User: The target is a coil containing protein from unclassified Caudoviricetes.

Target sequence: MSYYTTTQTMSFSGNKEYSSIIPDSGASITVEFWNGNEYVTDSKSPITDSTVVFTQNNVIRFTPASGGFHIDEGSRL

Starting minibinder: NLNYADGLSPKEFRALVEKSAPEIRAQVREAFREGRAGNLNIKIQVPLARLSRRMLRRWAELSYDVIDEAVAAERAQ

Backbone model:
């Protein structure tokens, strides 16, 4: 699991992928996805607690407002 | 008791699966309503500190079953 304090962009090209995101205590992570034209803020953004993202064929951008987060990049079934 | 941080009991795991399903269905329906069916991005808060890697994978398998069923239901409408 990798740790970041800056914006990270992840590409999910597999089928049935999932990623675990663990924000630092008190951190807030903005989640955006590429809609083919621009990055759009996800309706469940920001993430403030441990979260699993189920996704495929997406580009997702994670931005910590403060602190950092751990992410388990690209687990797939 | 060695249930310190080793994970959820079978009953607690079933409860997690049962609680996750309606949230997954709601997010799938929302994605279809918003024209994002080709770019599903389902986010579920989950107690990752209480999930082993094996339990997380099993929960992810069951969660994708729910996702697949919800997508099929939306497409049948």
């Amino acid at each position: 699991m990798s740790y970041y304090t800056t914006t990270q962009t992840m590409s999910f090209s597999g089928n049935k992928e999932y990623s675990s995101i663990i924000p630092d205590s008190g951190a807030s992570i903005t989640v955006e996805f590429w809609n083919g034209n621009e990055y759009v803020t996800d309706s469940k953004s920001p993430i403030t607690d441990s979260t699993v993202v189920f996704t495929q064929n997406n580009v997702i951008r994670f931005t910590p407002a403060s602190g950092g987060f751990h992410i388990d990049e690209g687990s797939r079934l | 008791n060695l249930n310190y941080a080793d994970g959820l009991s079978p009953k607690e795991f079933r409860a997690l699966v049962e609680k996750s399903a309606p949230e997954i269905r709601a997010q799938v329906r929302e994605a279809f309503r918003e024209g994002r069916a080709g770019n599903l991005n389902i986010k579920i808060q989950v107690p990752l500190a209480r999930l082993s890697r094996r339990m997380l994978r099993r929960w992810a398998e069951l969660s994708y079953d729910v996702i697949d069923e919800a997508v099929a239901a939306e497409r049948a409408q």

All structures and binding effects here are predicted by computation rather than measured.

In the first trial, what comes of changing binder Asn41 to Leu and Gln45 to Pro?

Model: Predicted affinity increases, and this design becomes the baseline. On the binder's strand, Asn41 makes a hydrogen bond with target Asp42, whereas Leu lies against target Phe33, Asp42 and Ile60. Covering nonpolar surface may be worth more than that bond. Position 45 only grazes the target either way, though the two changes cannot be credited separately.

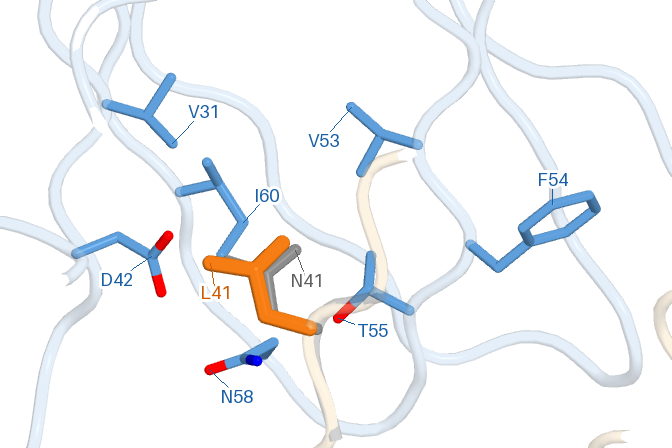
Asn41 to Leu, with the old side chain gray, the new one orange and target residues, including Asp42 and Ile60, blue. Dashes in these pictures mark polar contacts in a single prediction; the text goes by what most predictions agree on, which may be fewer bonds.

User: What about Ile44 to Val with Tyr64 to Met?

Model: This ranks lower, so the baseline stays. Val44 keeps the strand's backbone pairing with target Val52. On the second helix, Met64 loses tyrosine's hydrogen bond to the target Glu17 backbone, and a salt bridge to target Lys44 disappears elsewhere. Either change could be responsible.

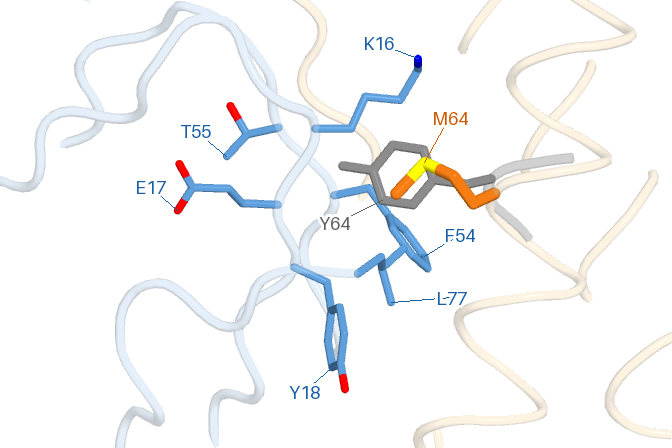
Tyr64 to Met, with target Lys16, Glu17, Phe54 and Leu77.

User: And Lys43 to Ile with Tyr64 to Met?

Model: Computed binding goes up, and both changes enter the baseline. Ile43 gives up lysine's salt bridge to target Asp42 but keeps touching target Val31, Lys44, Ile47 and Val53. A branched hydrocarbon plausibly suits this largely nonpolar patch and favors the strand shape. Met64 rests on target Lys16, Glu17 and Phe54, while the binder loop before the strand gains hydrogen bonds to target Gln56, Asn57 and Asn58.

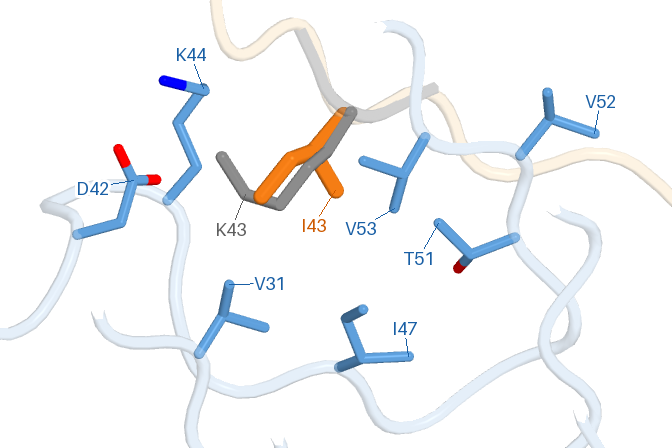
Lys43 to Ile, with target Val31, Asp42, Ile47 and Val53.

User: How do Ile43 to Arg and Arg57 to Gln fare?

Model: They are far inferior by the score. Arg43 restores the salt bridge to target Asp42 but abandons target Val31, Ile47 and Val53, and some loop hydrogen bonds go. Binder position 57 hardly reaches the target, so the lost nonpolar contact is the likelier cause.

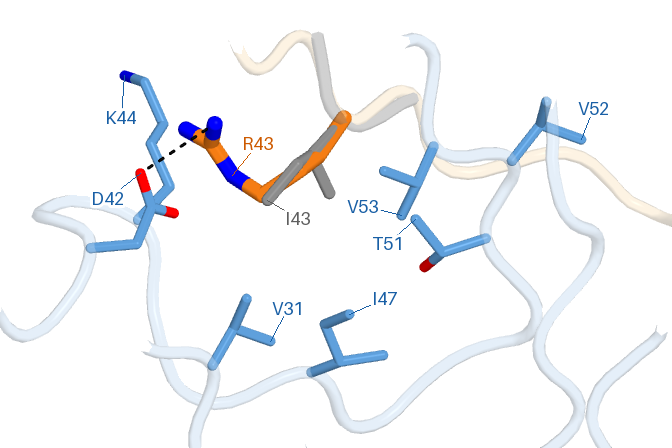
Ile43 to Arg, with target Val31, Asp42, Ile47 and Val53.

User: Suppose we change Arg57 to Val and Met64 to Tyr.

Model: Predicted affinity is about the same, and the baseline holds. Val57 remains peripheral. Tyr64 adds contact with target Leu77 and hydrogen bonds to the backbone of target Glu17 and Thr55, without a net benefit. This suggests that Ile43 mattered more than Met64 when they arrived together.

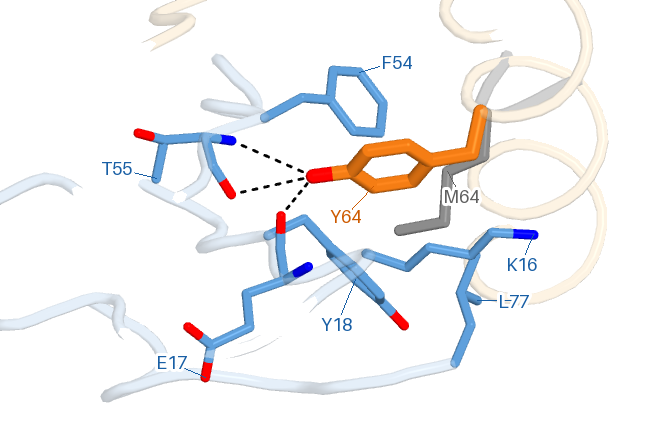
Met64 to Tyr, with target Glu17, Thr55 and Leu77.

User: What do Arg36 to Met and Ala60 to Asn do?

Model: The predicted effect is negative. The binder adopts a different pose, with Met36 on target Phe54 where the loop's arginine had engaged target Phe33 and Asn58. Helix residue 60 leaves target Tyr18 and Phe54 and forms hydrogen bonds with target Ser20, Ser50 and Thr51. Asparagine may be too large and polar for alanine's place, but the rearrangement obscures the cause.

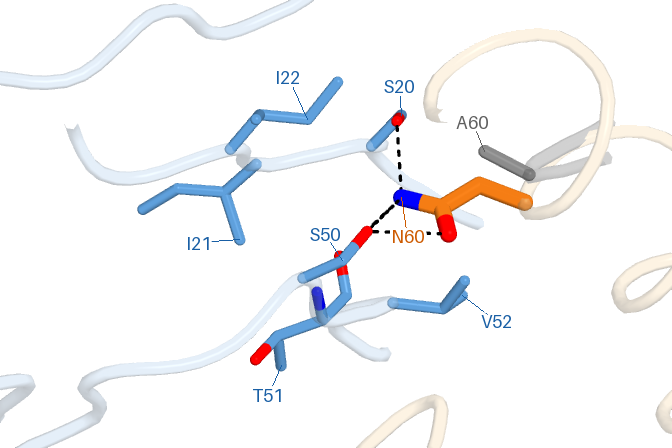
Ala60 to Asn near target Ser20, Ser50 and Thr51, with the old binder overlaid on the new pose.

User: How about Gln27 to Ile and Leu56 to Phe?

Model: Computed binding goes down sharply. Position 27, on the first helix, still meets target Lys44. On the second helix, Phe56 presses against target Ser20, Ile22, Ser50 and Val52, a patch leucine only skims. Hydrogen bonds to target Asn57, Asn58 and Lys44 vanish, so the ring may fit at the expense of the binder's seating elsewhere.

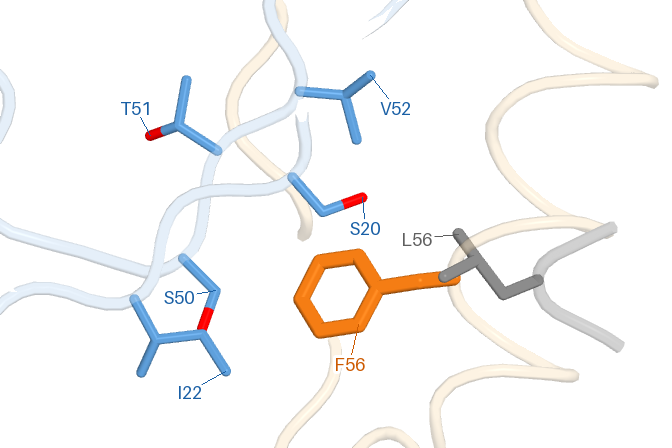
Leu56 to Phe, with target Ser20, Ile22, Ser50 and Val52.

User: What follows from Leu40 to Arg with Leu48 to Met?

Model: The pair ranks far lower. Binder Leu40 anchors its loop through backbone hydrogen bonds to target Thr55, Gln56 and Asn58. Arg40 loses these, and its neighbors lose theirs. In the loop after the strand, Met48 keeps leucine's contacts and adds target Thr51 and Val52, which makes arginine the stronger suspect.

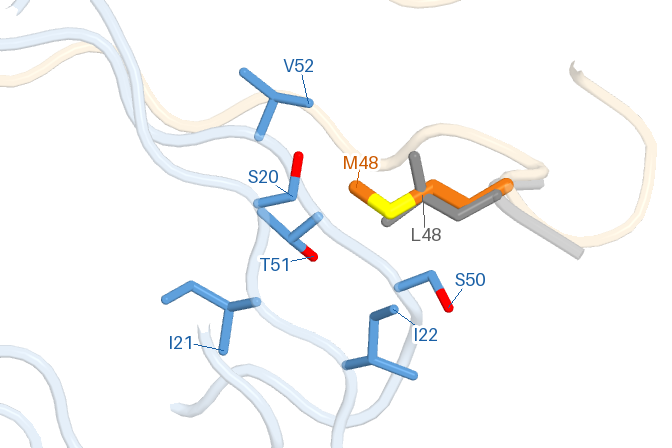
Leu48 to Met, with target Ser20, Ile22, Thr51 and Val52.

User: And Leu48 to Gln with Ser63 to Asp?

Model: Predicted affinity decreases greatly. Leu48 covers target Ser20, Ile22 and Ser50, but Gln finds no lasting contact. On the second helix, Asp63 stays against target Phe54, placing a charge beside a nonpolar ring. Both changes could be costly.

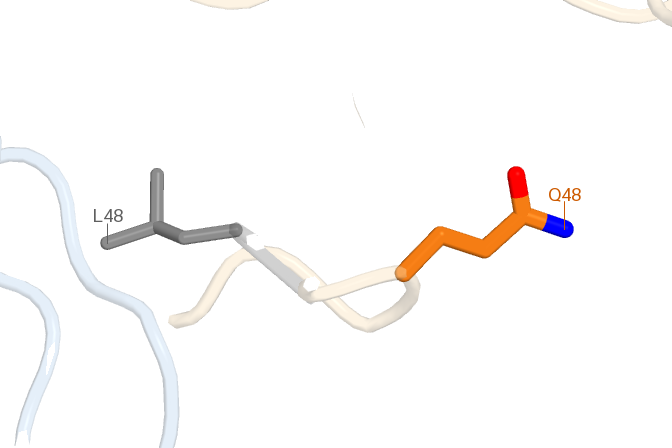
Leu48 to Gln, with the old binder overlaid on the new pose and no target residue near enough to draw.

User: What happens with Asn39 to Leu and Leu48 to Phe?

Model: The predicted effect is strongly negative. Leu39 trades hydrogen bonds with target Asn57 and Asn58 for contact with target Phe33 and Asn35, and adjacent loop bonds break. Phe48 retains leucine's partners and adds target Val52, so the disturbed loop seems the better explanation.

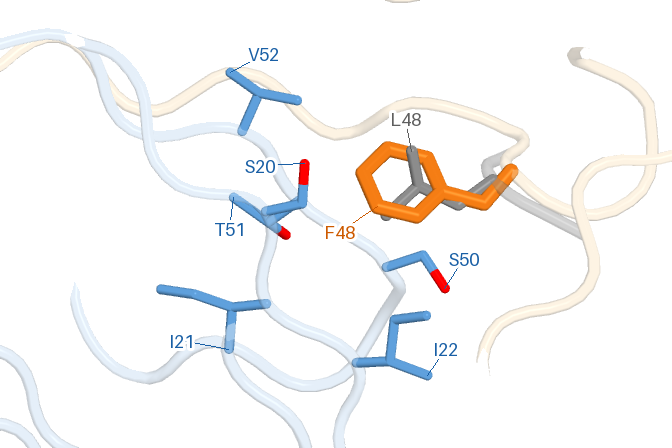
Leu48 to Phe, with target Ser20, Ile22, Ser50 and Val52.

User: How do Arg36 to Ser and Trp59 to Ile compare?

Model: They rank much lower. Neither shorter side chain holds on to the target: Ser36 loses target Phe33 and Asn58, while Ile59, on the second helix, loses target Val52 and Phe54. Binder Leu48 also slips off target Ser20 and Ile22. Reach probably matters at one or both changed positions.

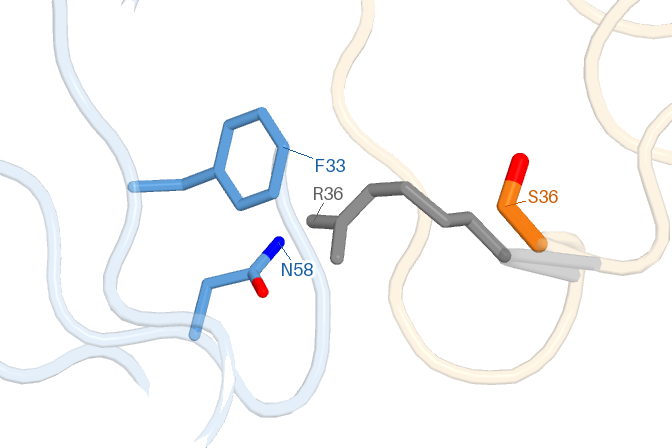
Arg36 to Ser, with target Phe33 and Asn58.

User: What about Leu40 to Val and Trp59 to Tyr?

Model: Computed binding is essentially unchanged, so the baseline stands. Val40 preserves the backbone hydrogen bonds that arginine lost. Tyr59 lets go of target Val52 but still meets target Phe54, suggesting that a smaller aromatic ring suffices.

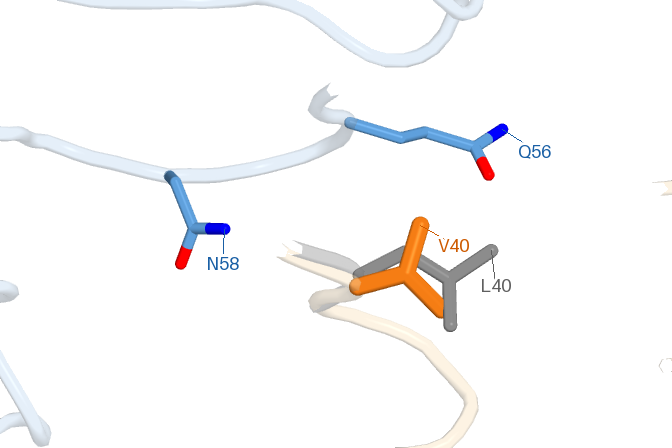
Leu40 to Val, with target Gln56 and Asn58.

User: Where do Gln27 to Trp and Leu56 to Tyr land?

Model: This design is inferior by the score. Trp27 adds target Asp42 to the contact with Lys44, and Tyr56 settles against target Tyr18 and Ser20. However, hydrogen bonds to target Asn58 and Lys44 are lost. As with Phe56, extra bulk may unsettle the existing fit.

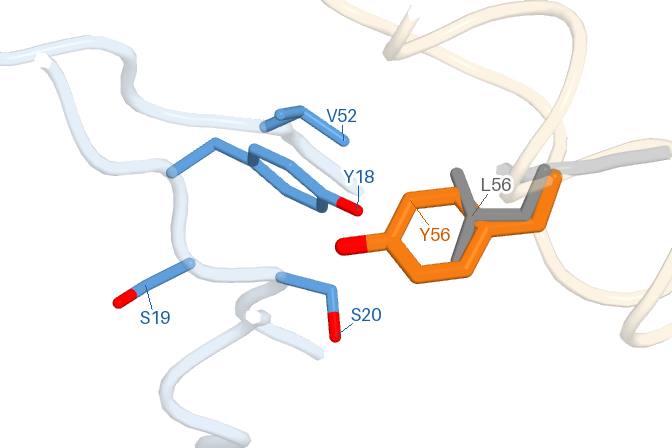
Leu56 to Tyr, with target Tyr18 and Ser20.

User: And Leu48 to Met with Ala60 to Ser?

Model: The ranking is about level, and neither change is kept. Met48 again extends to target Thr51 and Val52, while the small Ser60 keeps target Tyr18 but loses Phe54. Methionine appears tolerated, supporting the inference that Arg40 caused the earlier drop.

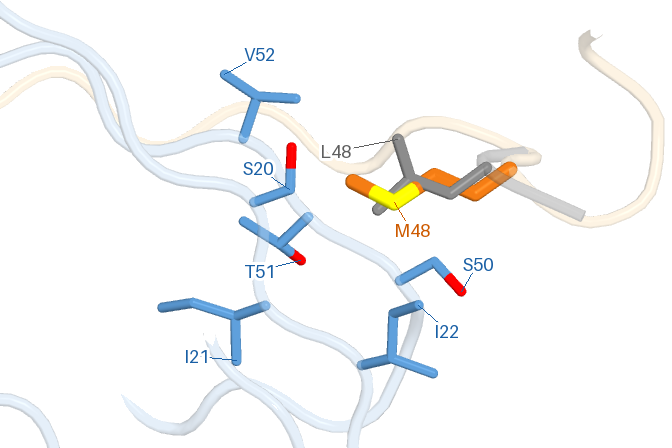
Leu48 to Met, with target Ser20, Ile22, Thr51 and Val52.

User: What is the effect of Asn39 to Ser and Leu48 to Trp?

Model: Predicted affinity decreases. Ser39 maintains the hydrogen bonds with target Asn57 and Asn58, but Trp48 loses leucine's hold on target Ser20, Ile22 and Ser50. Its double ring may be too big for that spot.

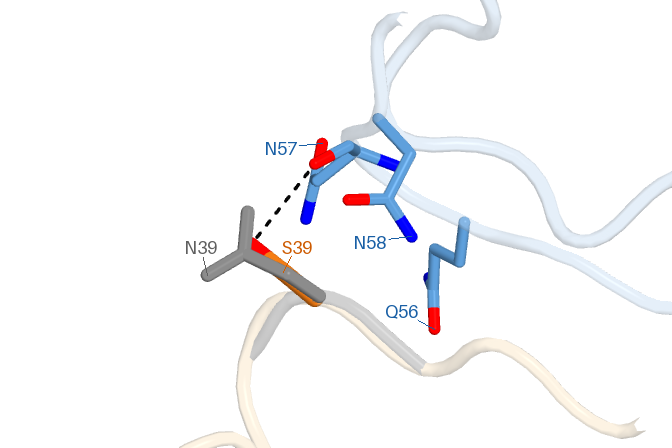
Asn39 to Ser, with target Asn57 and Asn58.

User: How about Leu2 to Asn and Ser63 to Ala?

Model: The predicted effect is roughly neutral, leaving the baseline in place. Binder position 2 has no persistent target contact either way. Ala63 touches target Phe54 as serine does, so the hydroxyl seems dispensable.

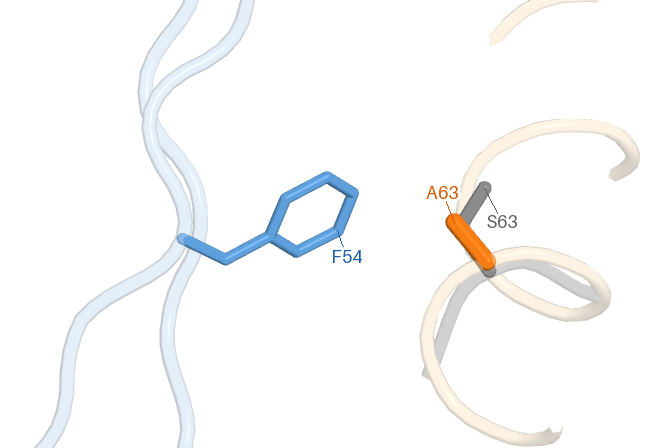
Ser63 to Ala, with target Phe54.

User: What comes of Gln27 to Asp and Ile43 to Gln?

Model: Computed binding goes down steeply. Asp27 forms a salt bridge with target Lys44, but the pose shifts, and Gln43 leaves the nonpolar patch to brush target Asp49, Ser50 and Thr51. Together with the Lys and Arg variants, this suggests that binder position 43 prefers a hydrophobic side chain.

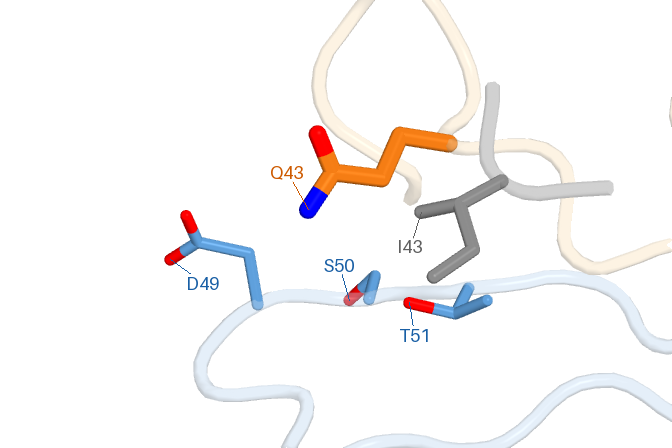
Ile43 to Gln near target Asp49, Ser50 and Thr51, with the old binder overlaid on the new pose.

User: And Gln27 to Tyr with Leu41 to Ile?

Model: This ranks lower. Tyr27 gains a hydrogen bond to target Asp42. Ile41 keeps target Phe33 and Ile60 but loses Asp42 and the backbone bond to target Lys44, and binder Ile43 loses target Lys44 and Ile47. Either the new ring or the altered branching may disturb the strand.

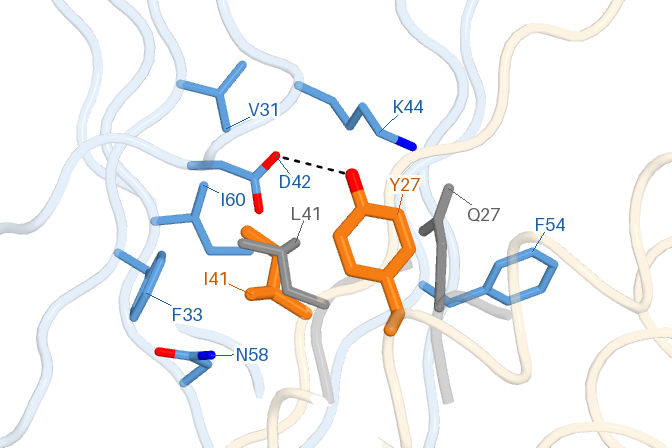
Leu41 to Ile and Gln27 to Tyr, with target Phe33, Asp42, Lys44 and Ile60.

User: Which design is best overall, and what does this target want?

Model: The third trial's design ranks highest, far above the start, with a confidently predicted interface. It carries Asn41 to Leu, Lys43 to Ile, Gln45 to Pro and Tyr64 to Met.

Final sequence: NLNYADGLSPKEFRALVEKSAPEIRAQVREAFREGRAGNLLIIIPVPLARLSRRMLRRWAELSMDVIDEAVAAERAQ

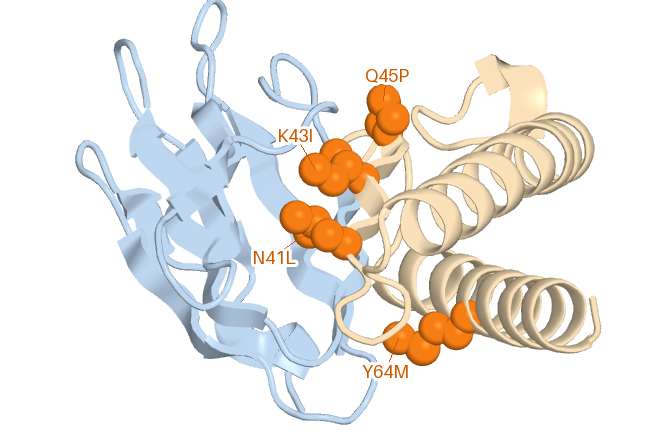
The final complex, with the target pale blue, the binder pale orange and side chains that differ from the start as orange spheres.

The predictions favor a binder whose Ile42, Ile44 and Val46 pair through their backbone with target Phe54, Val52 and Ser50. Nonpolar side chains support that pairing: Leu41 against target Phe33 and Ile60, Ile43 against target Val31, Ile47 and Val53, and Leu or Met at 48 against target Ile22.

The binder's preceding loop does best with its hydrogen bonds to target Thr55 through Asn58 intact, with Arg at 36, a small polar residue at 39 and Leu or Val at 40. Around target Phe54, the favored helix has an aromatic residue at 59, small uncharged ones at 60 and 63, and Met or Tyr at 64, while binder Asp68 forms a salt bridge with target Lys16.

Since the changes come in pairs, individual preferences are inferences. The predictions argue against polar or charged residues at binder position 43, Arg at 40, Gln or Trp at 48, and aromatic bulk at 27 or 56. An added salt bridge or wider contact brings no predicted gain here when it costs the strand's nonpolar fit or the loop's hydrogen bonds.